# Fitting a minibinder to a molybdenum cofactor guanylyltransferase

The surface covered here belongs to molybdenum cofactor guanylyltransferase from *Chitinimonas taiwanensis*. It consists of one face of a helix, lined largely with alanine and leucine, and a neighbouring strand, bordered by loops that carry two glutamates. A helical minibinder of 67 residues lies across it.

Target sequence: MKVDALILCGGAATRMQGLDKGLQRYQGQTLVEHALQACRAWPLGQVWVSANRNLDAYRSYGQPVLSDLRAGFPGPLAGIEAGLAASQAEALLVLPCDVLPYPANLLALLQAGLEDGVAVVSARDNARSHPAVCLLRSSQRAEIARRLDAGQRGVMRWQQAVGGREVWVAERLENRNTLDSLLDPA

Starting binder: SEEEEIRRYAERLARVLMEQVPTQAGRLRFVQDYARRVRRSGNPRLTRLSARFAAAAAEGEREKAAQ

Predicted starting complex, target first:
């Protein structure tokens, strides 16, 4: 199975007081750098960065940058749509830049859940579901476009509607999208 | 049943491992590292999955060696 990856950096930065969360540092590297470093360890084709602001900063990491195909910042599902439009792979790995760590076996765990007839697999840990940490078939492009046309912007609701599966990760995946969360793990 | 789902998933994970990681040493490190992280988690479901995965991976190594 050929897999490309998409790192989601395009959301509103309201929790970061207008700052772009993907460019905030954690343990000496930006959040997008953490995600790119994780991707280097996996057998991926093309890696894309989804961003709608600070495009030159994101381009400086050496991976192509994709902006949403739709105006108005409709959320992570629009970033996924842009990734599917650009990718020629059979599946797309989606990673939010503000969730850490990236387990070394994450791609393998998700791919093992992507059985015949399963459209998308997302990660969950002991605390909660992480719908934006997912692997989806490229055949989902039309369904995502239909949902966005209808104003249905939720990633979890899309996954539920198409019978998506969850797989367990051993690590606690922690959100790093506020100043307090960037200081030390709780 | 839950045990049957864990077994099937563990077998698929072992097949993905054999396809994605080209060397036996790399595959062994992957299995051992996953087991270590699972032990740290304390999750009983993951402990059962990790044991099934290790067994399925070992079977895959024996099959590969026989080819």
């Amino acid at each position: 199975m050929k897999v490309d990856a998409l790192i989601l950096c395009g959301g509103a930065a309201t929790r970061m007081q207008g700052l772009d969360k993907g460019l905030q540092r954690y343990q000496g590297q930006t959040l997008v750098e953490h995600a790119l470093q994780a991707c280097r360890a996996w057998p991926l084709g093309q890696v894309w960065v989804s961003a709608n602001r600070n495009l030159d900063a994101y381009r400086s990491y050496g991976q192509p940058v994709l902006s949403d195909l739709r105006a108005g910042f409709p959320g992570p599902l629009a970033g996924i749509e842009a990734g599917l439009a650009a990718s020629q792979a059979e599946a797309l790995l989606v990673l939010p830049c503000d969730v850490l760590p990236y387990p070394a076996n994450l791609l393998a765990l998700l791919q093992a859940g992507l059985e015949d007839g399963v459209a998308v697999v997302s990660a969950r840990d002991n605390a909660r579901s992480h719908p934006a940490v997912c692997l989806l078939r490229s055949s989902q492009r039309a369904e995502i476009a239909r949902r966005l046309d209808a104003g249905q912007r939720g990633v979890m609701r899309w996954q539920q509607a198409v019978g998506g599966r969850e797989v367990w990760v051993a690590e606690r995946l922690e959100n790093r999208n506020t100043l307090d969360s960037l200081l030390d793990p709780a | 049943s839950e045990e049957e789902e864990i077994r099937r998933y563990a077998e698929r994970l072992a097949r993905v491992l054999m396809e994605q990681v080209p060397t036996q040493a790399g595959r062994l490190r992957f299995v051992q590292d996953y087991a270590r992280r699972v032990r740290r988690s304390g999750n009983p479901r993951l402990t059962r999955l990790s044991a099934r995965f290790a067994a399925a991976a070992a079977e895959g190594e024996r099959e590969k060696a026989a080819q």

The binder's first helix runs along the target helix around A108, L109 and A112, while its second and third helices reach toward target W168, A170 and E171.

Every structure and every change in binding described here comes from computation, not experiment. Each design makes one swap in the template, the best binder so far, and is judged against it.

## Design 1: L13D

L13, in the binder's first helix, rests on target A108, L109 and A112. L13D yields a binder predicted to grip the target far less firmly than the template does. No reliable pose emerges. Burying a carboxylate against three nonpolar side chains probably costs it its water without offering a partner in return.

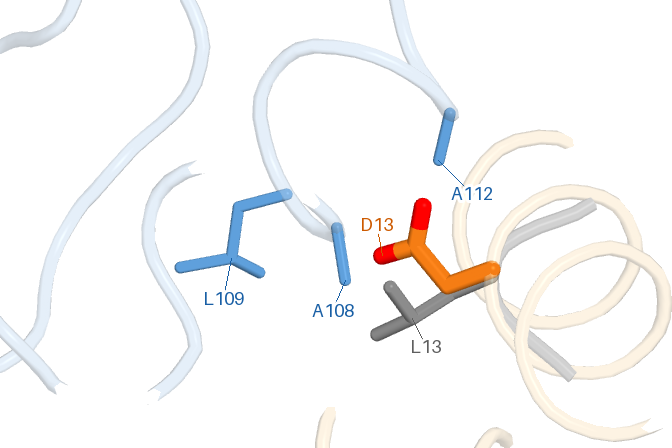
L13D laid onto the template's pose beside target A108, L109 and A112, with the old side chain gray, the new one orange and target residues blue. In every panel, a dashed line is a polar contact in that particular model; the text goes by what most predictions agree on, which may be fewer bonds.

## Design 2: F30N

F30, in the binder's second helix, lies against target N105 and A108. Predicted binding with F30N worsens sharply. The binder adopts a different pose, in which N30 touches target A85 and hydrogen-bonds to its backbone and to target R141. The ring may be needed to seat the binder on its original site.

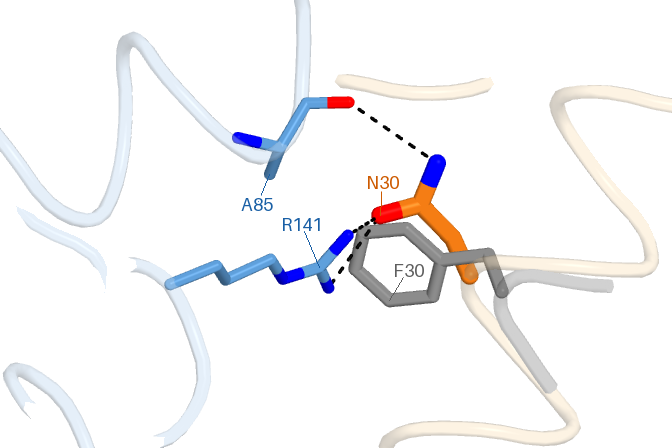
F30N near target A85 and R141, with the old binder laid onto the new pose.

## Design 3: L13M

L13M puts a flexible, unbranched side chain where leucine meets target A108, L109 and A112. Compared with the template, it produces much looser binding in the model, and the binder's placement becomes uncertain. Nonpolar character alone seems insufficient here; shape or rigidity may also count.

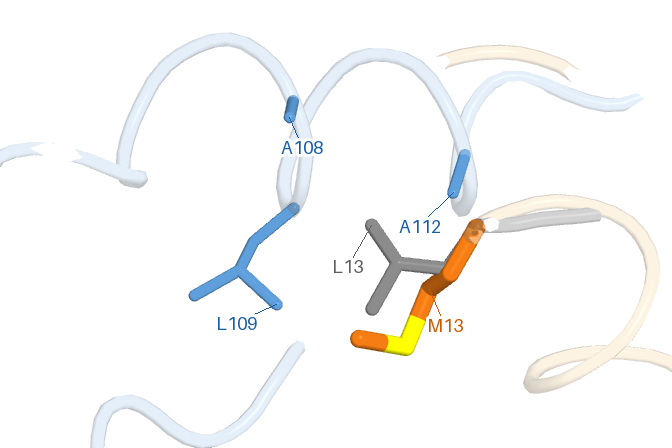
L13M with target A108, L109 and A112.

## Design 4: R12Y

Binder R12, in the first helix, lies against target A112 and E115, hydrogen-bonding to the backbone of the former and forming a salt bridge with the latter. Given R12Y, computed binding drops steeply, and no dependable pose remains. Tyrosine lacks the positive charge, which probably helps fasten this edge of the interface.

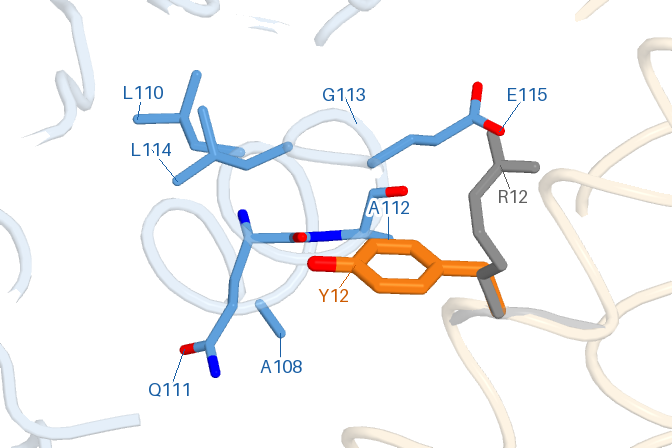
R12Y laid onto the template's pose along the target stretch from A108 to E115.

## Design 5: Q20F

Q20, further along the binder's first helix, touches target P43 and hydrogen-bonds to target Q111. Here Q20F raises predicted binding by a large margin, and this design becomes the template.

F20 gives up the hydrogen bond but contacts target P43, L107, A108 and Q111, while binder Y34 loses touch with target N105. This largely nonpolar corner may be a poor home for glutamine's amide. The swap both removes that amide and adds packing, so the gain cannot be assigned to the extra contacts alone.

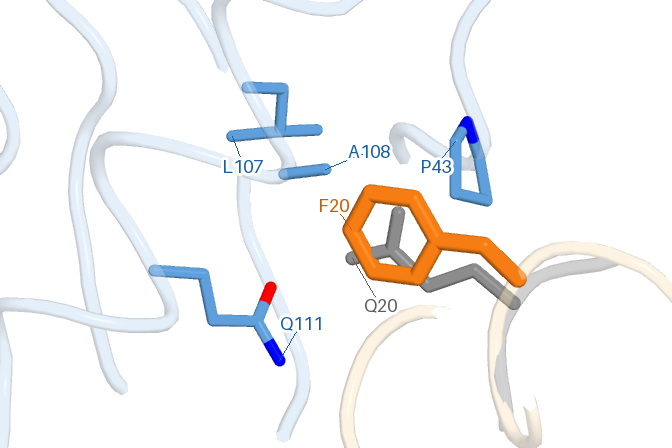
Q20F among target P43, L107, A108 and Q111.

## Design 6: R37Y

R37, in the binder's second helix, leans on target E171 and forms a salt bridge with it. Relative to the template, R37Y is expected to bind far worse. Y37 still touches E171, but with no salt bridge or hydrogen bond. A bulky ring may shield the carboxylate from water without compensating it.

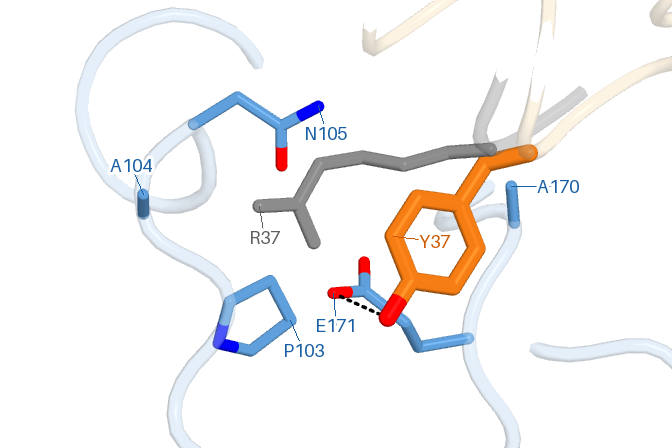
R37Y beside target E171, with P103, A104, N105 and A170 also drawn.

## Design 7: R12K

R12K keeps a positive charge where arginine engages target E115 and the backbone of A112. It yields a binder modelled to hold the target far less firmly than the template, with no trustworthy pose. Charge alone is apparently not enough: arginine's longer reach and several hydrogen-bond donors may be what let it serve both partners.

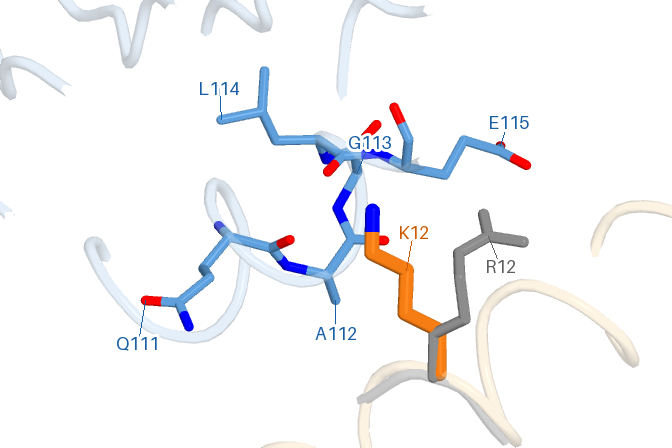
R12K laid onto the template's pose beside target Q111 through E115.

## Design 8: R37K

R37K makes the same exchange at the binder arginine paired with target E171. Predicted binding holds, and the template is unchanged. K37 keeps both the contact and the salt bridge, suggesting that this glutamate is less particular about its polar partner.

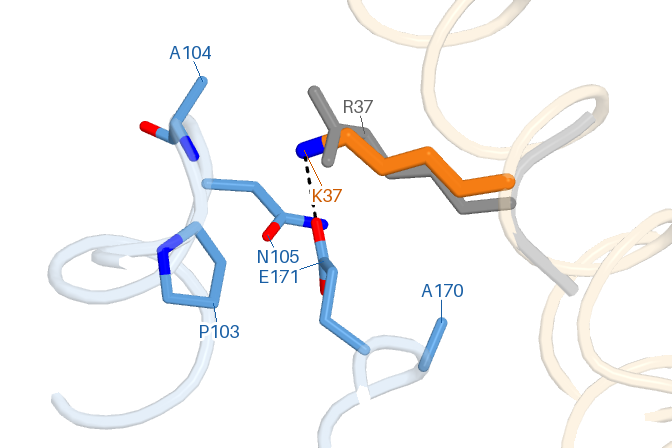
R37K facing target E171, with P103, A104, N105 and A170 also drawn.

## Design 9: R12H

R12H sets an imidazole in place of the arginine that spans target A112 and E115. Against the template, it produces far weaker computed binding. The model cannot place the binder with confidence. Histidine is shorter and mostly uncharged at neutral pH, so it probably cannot reproduce the link to E115.

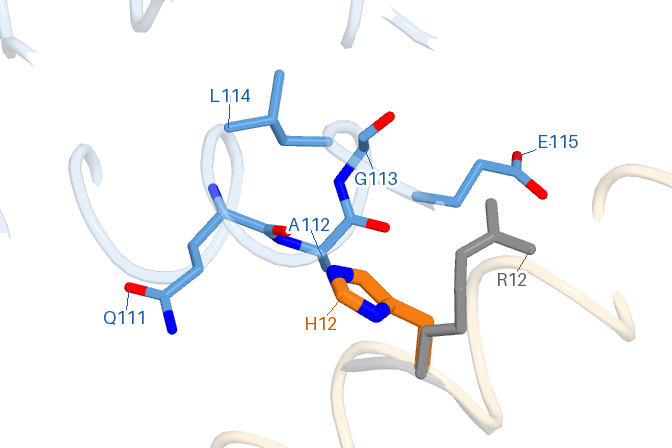
R12H laid onto the template's pose next to target Q111 through E115.

## Design 10: Y9E

Y9, in the binder's first helix, covers target A112, G113 and V167 and hydrogen-bonds to the backbone of target L109. With Y9E, predicted binding falls a long way, and no convincing pose is found. The likely cause is that a broad ring gives way to a charge on a mostly nonpolar patch.

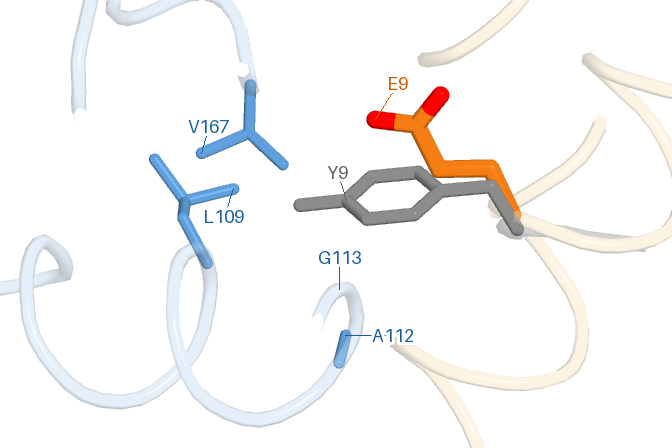
Y9E laid onto the template's pose over target L109, A112, G113 and V167.

## Design 11: R12L

R12L offers a purely nonpolar side chain where arginine both touches and bonds to target A112 and E115. Here the swap greatly lowers modelled binding and leaves the pose unresolved. Leucine might pack against A112, but its side chain can form neither of arginine's polar links.

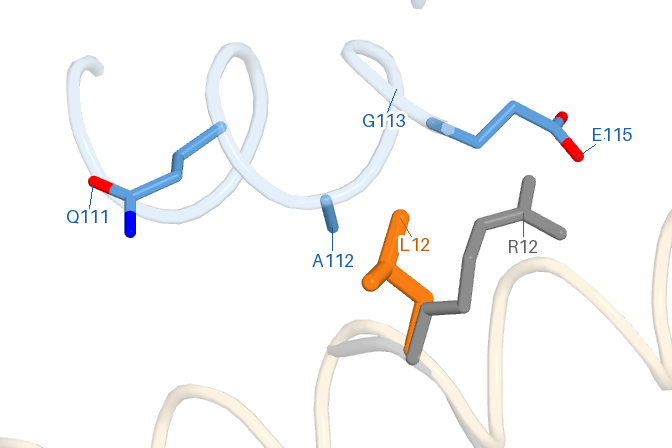
R12L laid onto the template's pose near target Q111, A112, G113 and E115.

## Design 12: R37S

R37S shortens and neutralizes the binder side chain that forms a salt bridge with target E171. Relative to the template, this design is predicted to bind better, and it becomes the new template, carrying both Q20F and R37S.

S37 hydrogen-bonds to E171, so the glutamate seems to need a polar partner but not necessarily a charged one. Serine may also pay less for being held still than arginine or lysine, although the contacts alone do not explain its advantage.

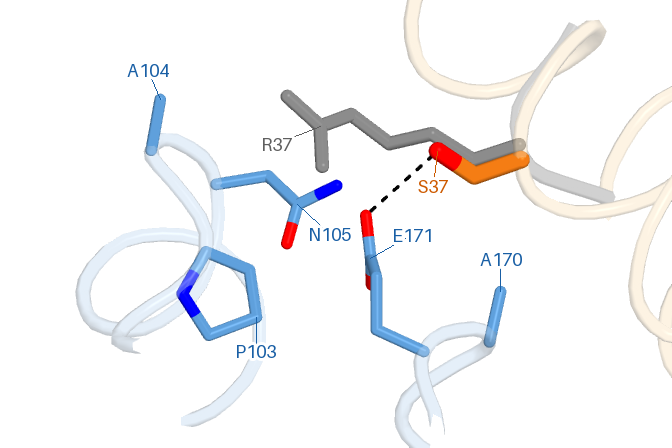
R37S beside target E171, with P103, A104, N105 and A170 also drawn.

## Design 13: L13S

L13S brings a small hydroxyl side chain to the spot where leucine covers target A108, L109 and A112. The resulting binder is expected to grip much less firmly than the template. Its pose is unreliable, perhaps because serine leaves the nonpolar patch largely unfilled.

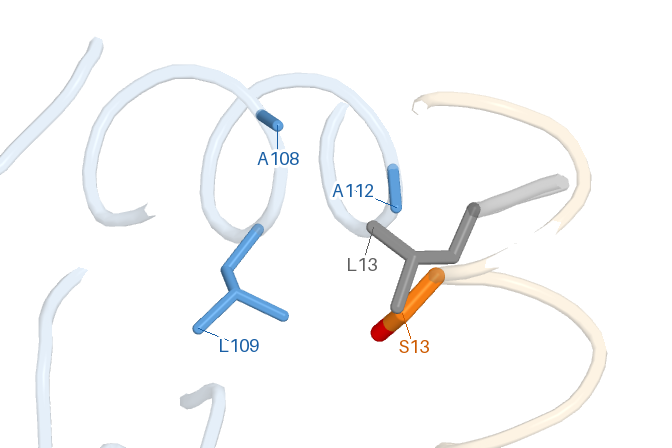
L13S opposite target A108, L109 and A112.

## Design 14: L13Q

L13Q presents an amide of roughly leucine's size to the same target residues, A108, L109 and A112. Computed binding worsens greatly, with no well-defined pose. Size is apparently no substitute for a firm nonpolar surface, and glutamine is both flexible and polar.

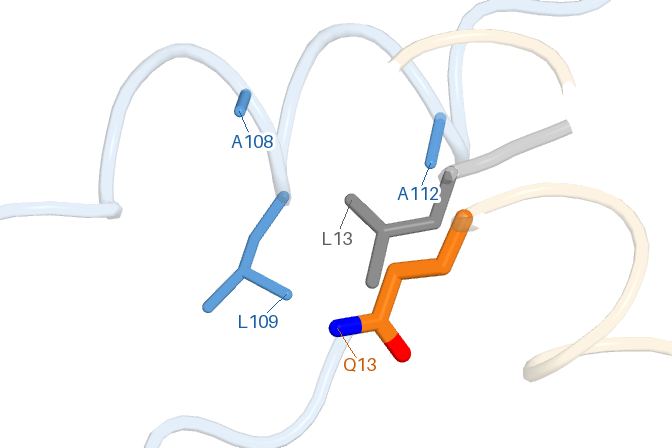
L13Q with target A108, L109 and A112.

## Design 15: L13Y

L13Y places an aromatic ring where leucine sits on target A108, L109 and A112. It produces predicted binding about equivalent to that of the template, which stays as it is.

Y13 keeps all three contacts and adds a hydrogen bond to target N105. However, binder F30 loses its contact with target A108, and binder Y34 its contact with target L109. The ring seems to supply the firm nonpolar face this position needs while crowding its neighbours, so gains and losses may cancel.

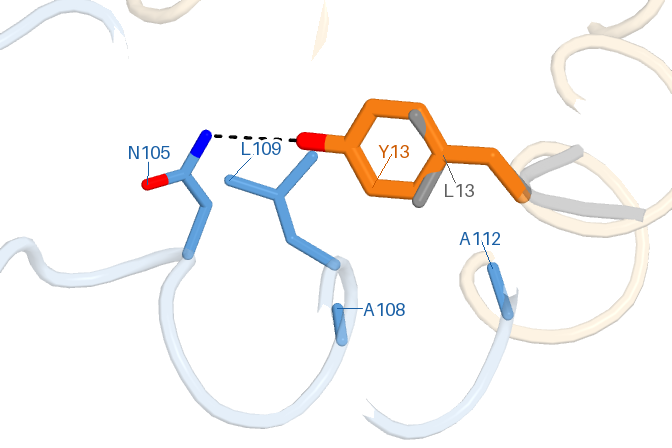
L13Y among target N105, A108, L109 and A112.

## Design 16: F20T

Binder F20 contacts target P43, L107, A108 and Q111. Given F20T, modelled binding stays about level, and the template keeps its phenylalanine.

T20 touches only P43, so the ring's wider contacts appear dispensable, at least with S37 present. The earlier gain may owe as much to removing glutamine as to adding a ring, but the contacts do not settle this.

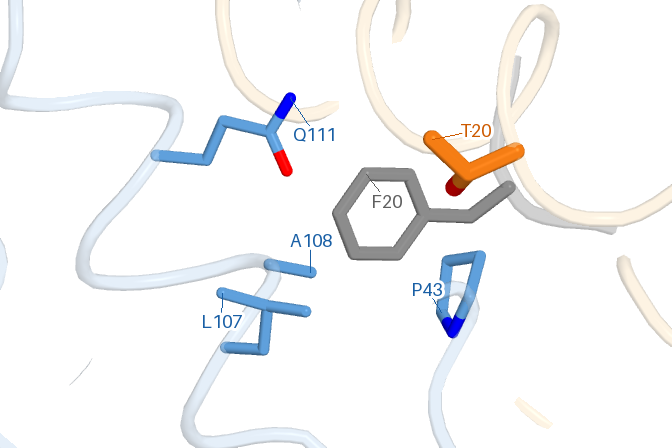
F20T beside target P43, L107, A108 and Q111.

## Design 17: Y9F

Y9F removes the hydroxyl from the binder tyrosine that hydrogen-bonds to the target's L109 backbone and lies on L109, A112, G113 and V167. Here the swap keeps predicted binding roughly steady, and it is not carried forward. F9 loses the hydrogen bond and the G113 contact but retains the rest, suggesting that the ring does most of the work.

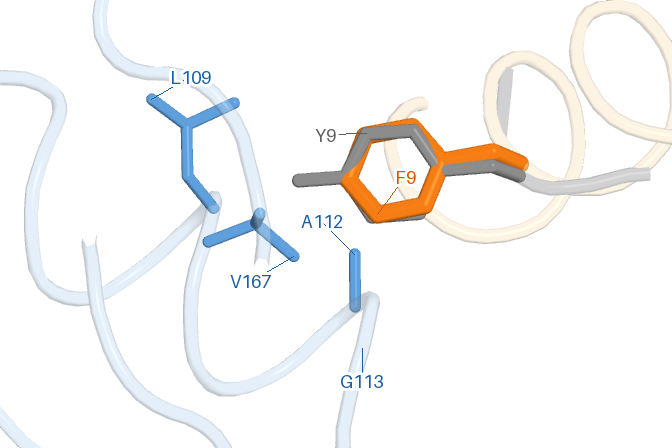
Y9F over target L109, A112, G113 and V167.

## The resulting binder

The best binder is design 12, which carries Q20F and R37S. It is predicted to bind far better than the starting binder, with a confidently modelled interface.

Final binder: SEEEEIRRYAERLARVLMEFVPTQAGRLRFVQDYARSVRRSGNPRLTRLSARFAAAAAEGEREKAAQ

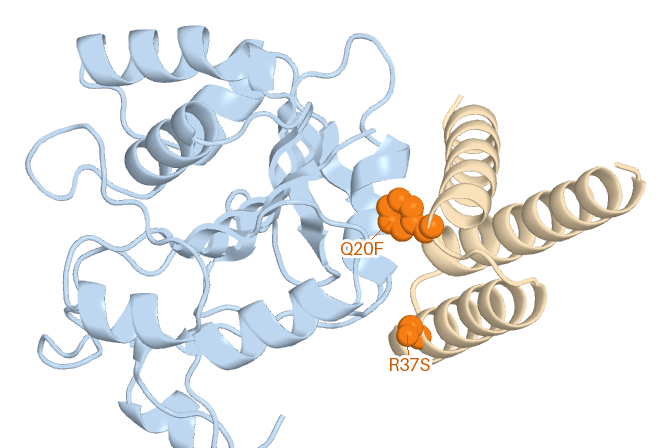
The whole final complex, with the target pale blue, the binder pale orange and the side chains that differ from the start as orange spheres.

## What this target wants from a binder

The predictions favor a first helix that covers target A108, L109, A112 and V167 with firm nonpolar side chains. Binder position 9 takes an aromatic ring, with or without a hydroxyl. Position 13 takes leucine or tyrosine, whereas methionine, serine, glutamine and aspartate all fare badly. At the edge of this patch, position 12 calls for arginine, linking target E115 and the A112 backbone; even lysine is a poor substitute.

Position 20, by target P43, does better with phenylalanine than with glutamine, and threonine serves about as well as the ring. In the second helix, the predictions favor keeping F30 against target N105 and A108, though only asparagine was tried in its place. Position 37 wants a polar partner for target E171, with serine preferred and arginine or lysine acceptable. Binder V16, Y34, S41, N43 and L46 also touch the target, but their preferences are untested.

The changes to avoid, by these predictions, are acidic side chains on the nonpolar patch, replacement of R12, a small polar residue at position 30, and a bulky ring against target E171.